How do you get a grip on a surface that offers an exposed tryptophan, a few small nonpolar residues and some open backbone? That is the problem at this site on bacterial thioredoxin, and the binder here is a nanobody. Plausible as they may be, the structures and binding effects below are all computed predictions, with nothing measured.

Target: MSNVGKTDQASFDTDVINSDKPVLVDFWAEWCGPCRTLAPVLDEVAGEVGENAKILKVNVDENGDLAQKYGIRGIPTMIFFKNGEPAKTLVGLQGKDEIKKTLEELA

Starting nanobody: QLQLVESGGGLVQAGGSLRLSCTASGSSDNMGWFRQGPGKEREFVAVIDLYDGRTYYVDSVKGRFTISRDNAKNTLYLQMNSLKSEDTAVYYCAALRDIRGVLIFYWGKGTRVTVSS

Modelled complex:
Amino acid sequence: MSNVGKTDQASFDTDVINSDKPVLVDFWAEWCGPCRTLAPVLDEVAGEVGENAKILKVNVDENGDLAQKYGIRGIPTMIFFKNGEPAKTLVGLQGKDEIKKTLEELA
Amino acid sequence: QLQLVESGGGLVQAGGSLRLSCTASGSSDNMGWFRQGPGKEREFVAVIDLYDGRTYYVDSVKGRFTISRDNAKNTLYLQMNSLKSEDTAVYYCAALRDIRGVLIFYWGKGTRVTVSS
């Protein structure tokens, strides 16, 4: 159903750090209204970028260590990874075109 | 600046109860409780949506802890029942404001809860 996957502390190295394509990581929580508004936008982006990038979610309630490691001060926050390193951060609601453009620039 | 003041922490025996309070100096969209145990990272405990009253809990406290609020006093509560040693932590009040499509965290200074066996 969703084109957006999930990751966590245990899987993060495999899913994000060791990925050979760009990875968007969306930090979110179930109780976060703006996060729910962003979710369908990320589904559309995931479908449109296909195999050129990964889009994954990290639930901050279950992964406080990752949220702390990457300095998450608000949600949603999207961190774009390239070659295992953070390359760009978008905070808050963003439009489909900006998210896609960001992923394409990292390809 | 949103300010949060917690109270109600203390020493309690396992199986006991404690009620934490947090008074906020202004409005927010969500409020909640997070905790940090010895040698651990801060973790989610409970959040309440201040608009619709919907509540969210980490699984380990469901059925034992109840989050609530008093709108007249702008005060958030956490009723903690059937306390266990693993509940020992500094408990932080948190408020979250929606600022242009992002919920920004604001934190209190914390109140210590120690559960003795």
């Amino acid at each position: 159903m969703s084109n957006v996957g999930k990751t966590d502390q245990a899987s993060f190295d495999t899913d994000v750090i060791n990925s050979d394509k760009p990875v968007l990581v969306d930090f979110w929580a179930e109780w976060c209204g703006p996060c729910r508004t962003l979710a369908p936008v990320l589904d559309e982006v995931a479908g449109e970028v296909g195999e050129n990038a990964k889009i994954l979610k990290v639930n901050v309630d279950e992964n406080g260590d990752l949220a702390q490691k990457y300095g998450i001060r608000g949600i949603p926050t999207m961190i774009f990874f390239k070659n295992g390193e953070p390359a760009k951060t978008l905070v808050g609601l963003q439009g489909k075109d900006e998210i896609k453009k960001t992923l394409e620039e990292l390809a | 600046q949103l300010q949060l003041v917690e109270s109600g922490g203390g020493l309690v025996q396992a199986g006991g109860s404690l009620r934490l309070s947090c008074t906020a100096s202004g409005s927010s969209d969500n409020m909640g409780w997070f905790r940090q145990g010895p040698g651990k990272e801060r973790e989610f405990v409970a959040v309440i949506d201040l608009y619709d009253g919907r509540t969210y809990y980490v699984d380990s406290v469901k059925g034992r802890f109840t989050i609530s609020r008093d709108n007249a006093k702008n005060t958030l509560y956490l009723q903690m029942n059937s306390l266990k040693s693993e509940d020992t932590a500094v408990y932080y009040c948190a408020a979250l404001r929606d600022i242009r499509g992002v919920l920004i965290f604001y934190w209190g200074k914390g109140t210590r809860v120690t559960v003795s066996s």

Numbering is sequential along each chain rather than by an antibody scheme, and all substitutions are in the binder.

In the starting model, binder F44, V47, Y56, L96, L103 and F105 gather around target W31. The nanobody's CDR3 loop also makes main-chain hydrogen bonds, from G101, L103 and F105 to target L93, I75 and R73 respectively. Elsewhere, binder E41 rests against target D65 and hydrogen-bonds to target Q68. Each mutant is built on and compared with the best design so far, which I'll call the reference.

Predicted binding strength for V102A+L103V is higher than for the starting design. V102 sits against target G74, I75, V91 and G92, whereas alanine only grazes that area. V103 keeps leucine's contacts with target W31, C32 and P34, along with the backbone bond to I75. Lighter packing doesn't obviously explain a gain, and neither substitution can be credited alone. This mutant becomes the reference.

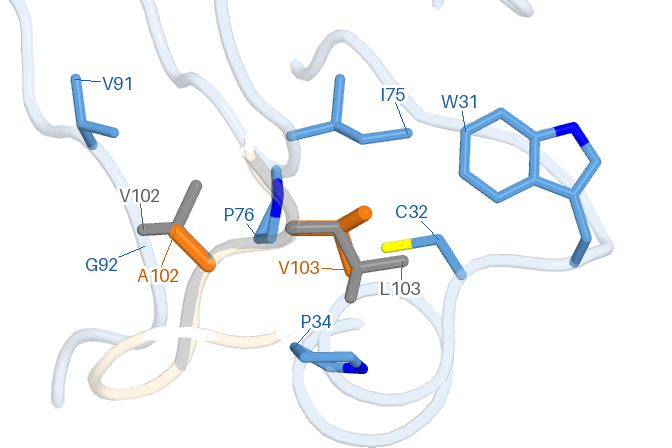
V102A+L103V near target W31, P34, I75 and V91, with old side chains gray, new ones orange and target residues blue. Dashes in these pictures mark polar contacts in a single prediction; a bond that most other predictions lack is treated as absent in the text.

Once Y56W+A102I is made, the binder is expected to grip about as tightly as the reference. Tryptophan at 56 leans on target W31 as tyrosine does, and I102 restores contact with target G74, V91 and G92. The added bulk brings no net benefit, so the reference stays.

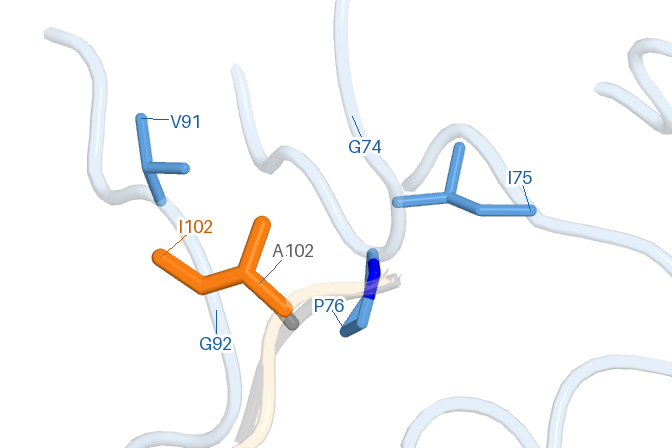
A102I beside target G74, V91 and G92.

For Y56F+I104V, predicted binding goes down. F56 still meets target W31 and also reaches E30, while residue 104 skims target R73 and G74 either way. Binder R54 now lies near target R36, and repulsion between those positive charges may contribute, as may the missing tyrosine hydroxyl. Neither substitution is kept.

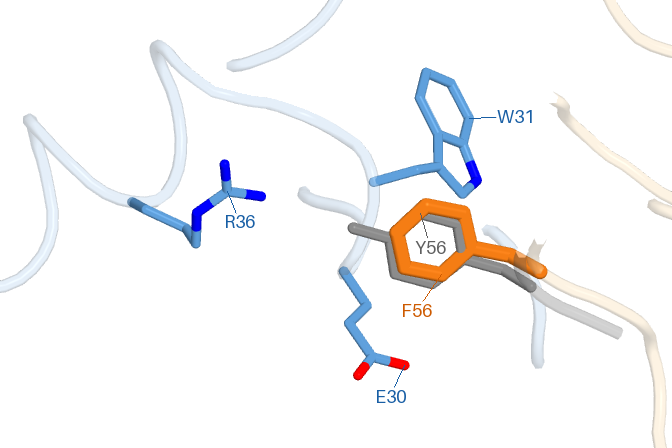
Y56F with target E30, W31 and R36.

With S28A+V103L applied, modelled binding is greatly enhanced. Residue 28 has no lasting contact with the target as serine or alanine. The restored L103 has the same target partners as valine (W31, C32, P34 and the I75 backbone), but its longer side chain may fill the space more snugly. That is an inference, since an indirect effect of A28 is also possible. The new reference is the starting sequence with S28A+V102A.

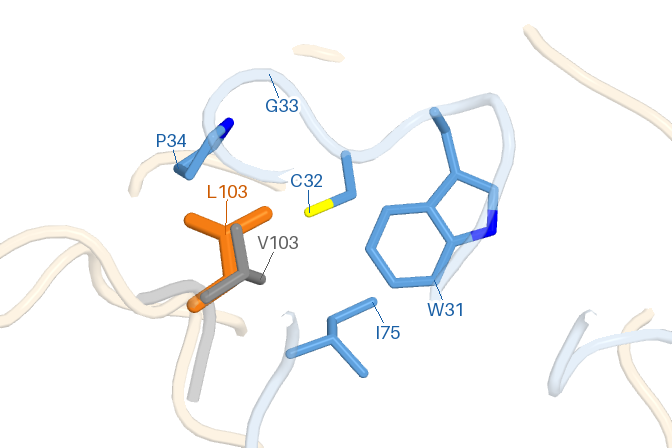
V103L among target W31, C32, P34 and I75.

Introduced into this reference, Y56I+L96W produces a large predicted loss in binding. Both original residues press on target W31, and the mutant has no reliable bound structure from which to read new contacts. Removing one ring while adding a larger one nearby may spoil the fit around the tryptophan.

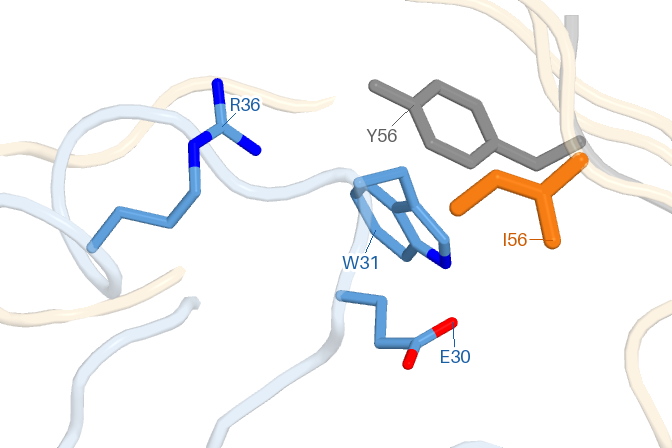
Y56I, laid onto the earlier design's pose, near target E30, W31 and R36.

Computed binding strength for R54I+L103G is far lower than for the reference. R54 has no steady target partner to lose, whereas glycine at 103 deletes the side chain covering target W31, C32 and P34 and makes the loop more flexible. That makes L103G the likelier cause, although the mutant's placement is too uncertain to check.

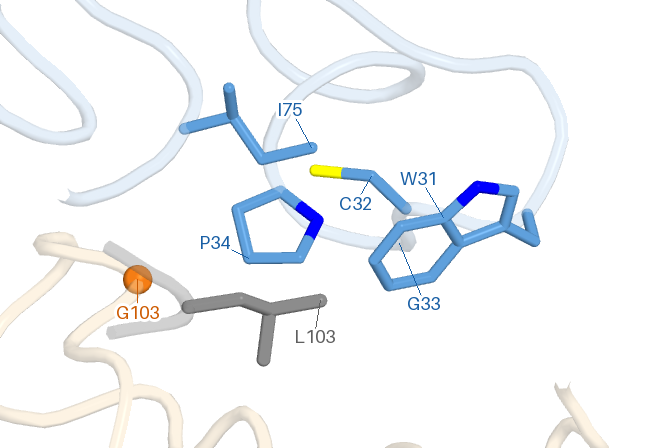
L103G with target W31, C32, P34 and I75.

Once L96V+D98K is made, the predicted grip is much looser. V96 still touches target W31, and K98 lies against target P34, which aspartate only brushes. The contacts don't explain the drop. Shorter reach at 96 or the charge reversal at 98 could each matter.

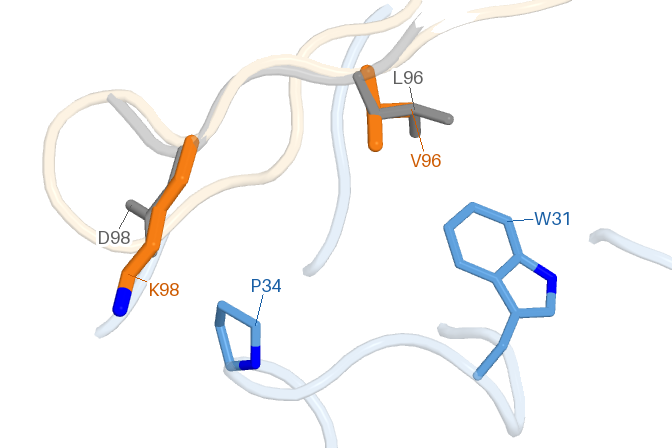
L96V+D98K beside target W31 and P34.

For L103F+I104Y, the prediction moves sharply downward. F103 retains leucine's target partners and its backbone bond, while Y104 settles onto target R73, G74 and V91, where isoleucine makes at most glancing contact. Perhaps the rings strain the loop. In any case, touching more of the target is no guarantee of a better design.

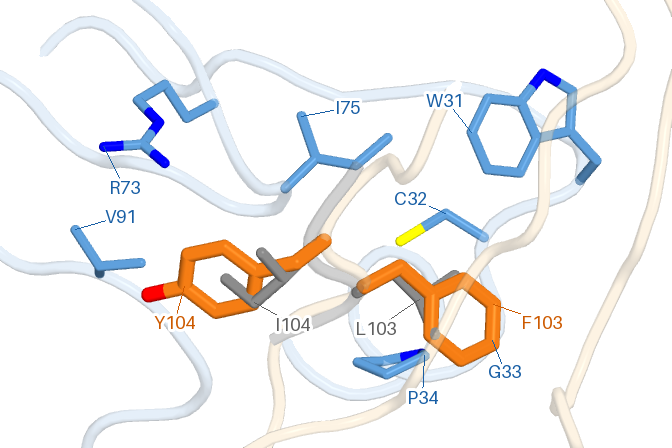
L103F+I104Y with target W31, P34, R73 and V91.

With G101P+F105W applied, binding is expected to be greatly reduced. In the reference, G101 bonds to the backbone of target L93, and F105 rests on target W31, G74 and I75 while bonding to the R73 backbone. No dependable complex emerges for the mutant. Proline removes a backbone NH and restricts the loop's angles, and tryptophan may be too large, so either could be responsible.

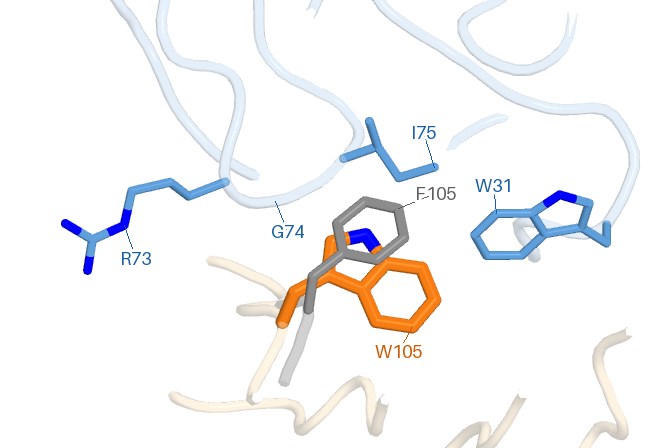
F105W near target W31, R73, G74 and I75.

Putting D98E+I104P into the reference produces a steep loss in computed binding. D98 hardly reaches target P34, I104 only skims target R73 and G74, and the mutant's binding mode is unresolved. However, 104 sits between residues that pair with the target backbone, so a proline there could distort that pairing even though the old side chain contributes little contact.

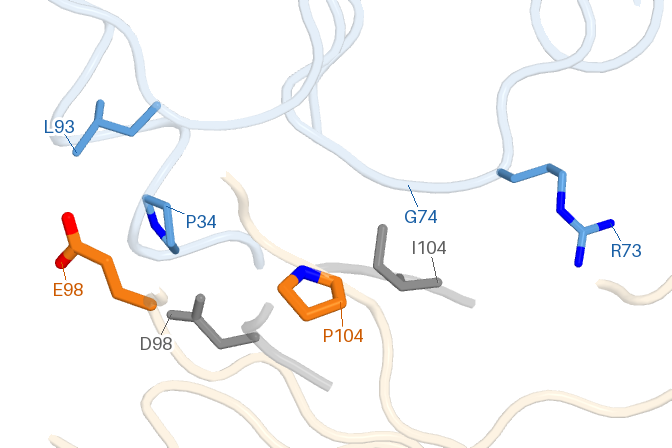
D98E+I104P with target P34, R73, G74 and L93.

Predicted affinity for G101N+A102I is far below that of the reference. N101 keeps the backbone bond to target L93 and adds packing against it, and I102 meets target G74, V91 and G92 more fully than alanine. These contacts don't account for the loss. A102I was tolerated earlier, which casts suspicion on losing glycine's conformational freedom, but that was in a different background.

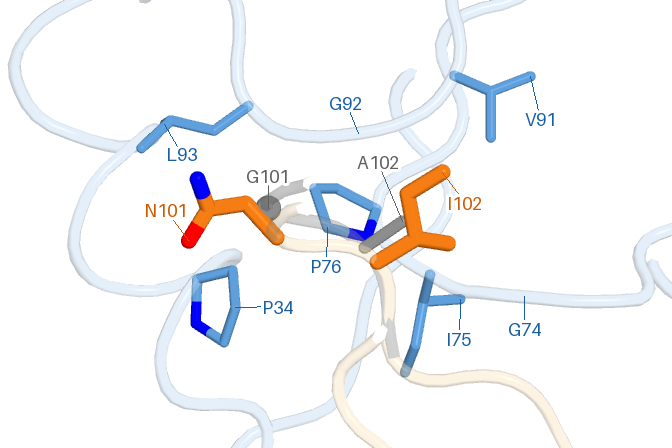
G101N+A102I along target G74, V91, G92 and L93.

Once L96R+F105Y is made, the binder is predicted to hold on far more loosely. L96 and F105 both contact target W31, and their replacements can't be placed with confidence. A charge at 96 would plausibly be costly to bury against a tryptophan, though this pair alone can't separate that from the new hydroxyl at 105.

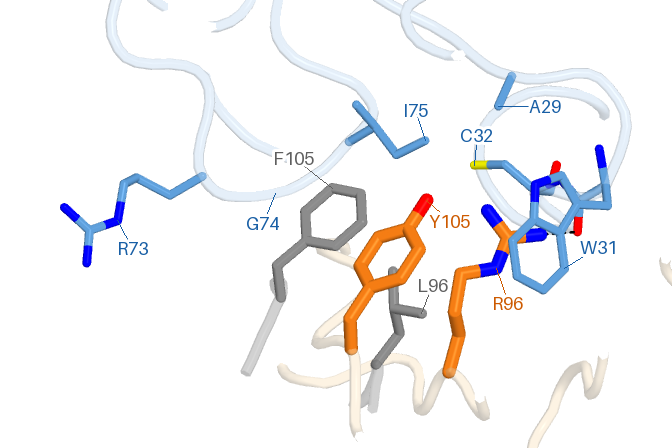
L96R+F105Y around target W31, R73, G74 and I75.

For R54Q+F105V, modelled binding falls a long way. Residue 54 makes no persistent contact before or after. V105 gives up the ring's packing on target W31, G74 and I75 and the backbone bond to R73, leaving just a faint touch on R73. This suggests that a large side chain here helps seat the backbone.

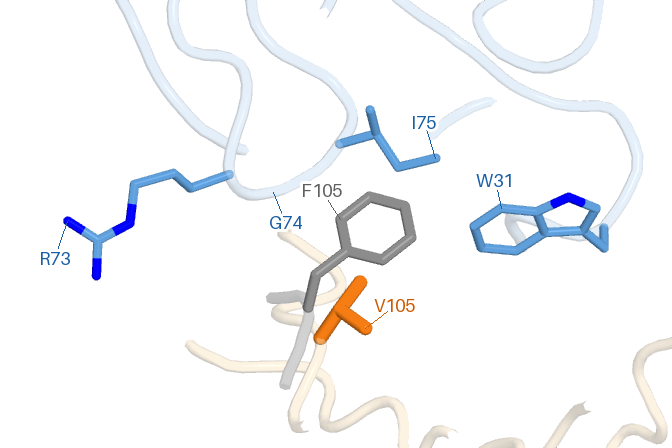
F105V with target W31, R73, G74 and I75.

With L96P+F105Y applied, predicted binding is much reduced. P96 still contacts target W31. Y105 keeps target W31 and the R73 backbone bond but loses G74 and I75. That lost packing could matter, or proline could be distorting the base of the loop.

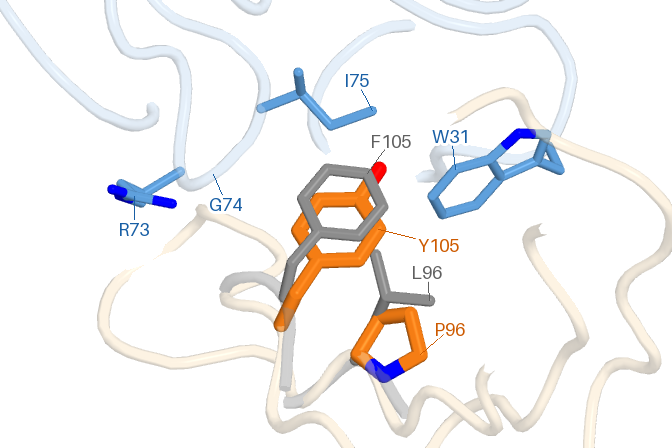
L96P+F105Y beside target W31, R73, G74 and I75.

Introducing Y56V+F105Q produces a large loss in expected binding. Both substitutions take aromatic rings away from target W31, leaving a small branched residue and a polar one, and the mutant finds no convincing bound arrangement. Poorer coverage of the tryptophan is a reasonable guess. The reference is still S28A+V102A.

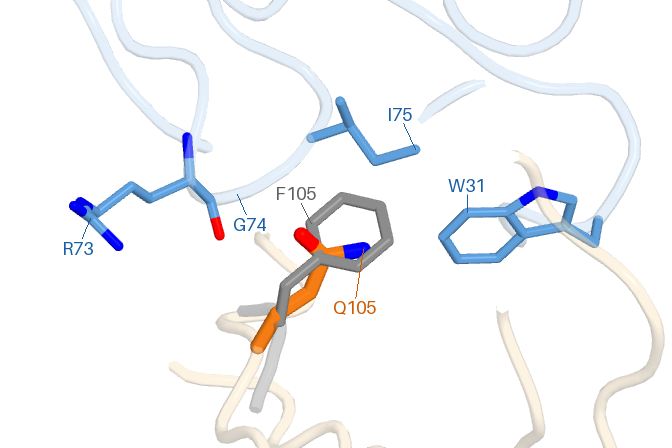
F105Q near target W31, R73, G74 and I75.

Computed binding strength for N30V+Y56R is about level with the reference. R56 trades tyrosine's contact with target W31 for a salt bridge to target E30, while binder V30 packs against the tryptophan that N30 only grazes. The gains and losses may cancel, and the pair isn't carried forward.

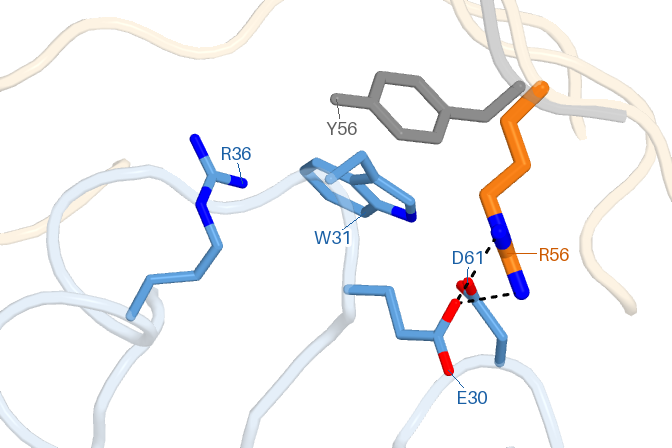
Y56R with target E30, W31, R36 and D61.

Once N30H+F105Y is made, the binder is predicted to grip more tightly than the reference. Where N30 scarcely reaches target W31, H30 lies against it and hydrogen-bonds to its backbone. Y105 keeps the backbone bond to target R73 and now packs against R73 and G74, leaving W31 and I75. Histidine may be taking over coverage of the tryptophan, though neither substitution is isolated. Since tyrosine is workable here, L96R and L96P look the likelier culprits in the earlier F105Y pairs. Both substitutions are kept.

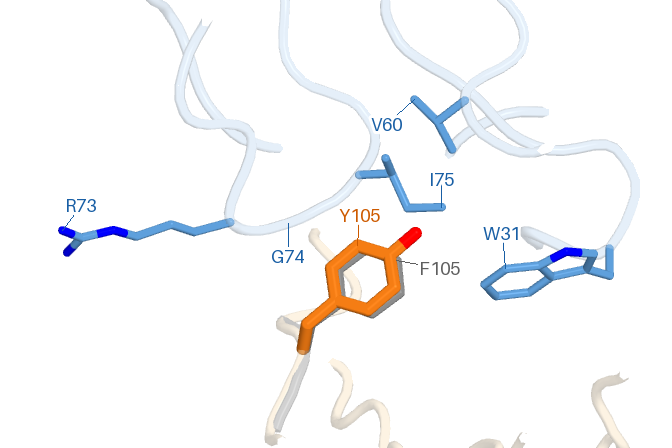
F105Y among target W31, V60, R73, G74 and I75.

The best design overall is therefore S28A+N30H+V102A+F105Y. It has a confidently modelled interface and is predicted to bind far better than the starting nanobody.

Final sequence: QLQLVESGGGLVQAGGSLRLSCTASGSADHMGWFRQGPGKEREFVAVIDLYDGRTYYVDSVKGRFTISRDNAKNTLYLQMNSLKSEDTAVYYCAALRDIRGALIYYWGKGTRVTVSS

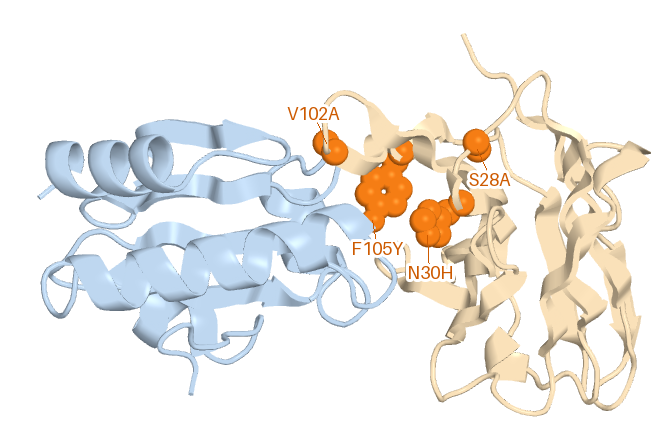
The whole final complex, with the target pale blue, the binder pale orange and side chains that differ from the start as orange spheres.

What the predictions favor for this target is a close fit around its W31, combined with backbone pairing to its R73, I75 and L93. On the binder, that means leucine at 96 and 103, support from V47 and Y56, and a residue at 30 that can both pack and hydrogen-bond, as histidine does. The loop fares best with glycine at 101, alanine at 102 and phenylalanine or tyrosine at 105, the tyrosine only shown to work alongside H30. Position 56 is more flexible, accepting tryptophan or arginine in the pairs tried.

Because the substitutions come in pairs, the cautions are inferences. The predictions argue against proline in the pairing loop or at its base, against charge or a change of size at 96, against glycine or phenylalanine at 103, and against losing the ring at 105. They also give no reason to add bulk at 101, 102 or 104 just to make more contact.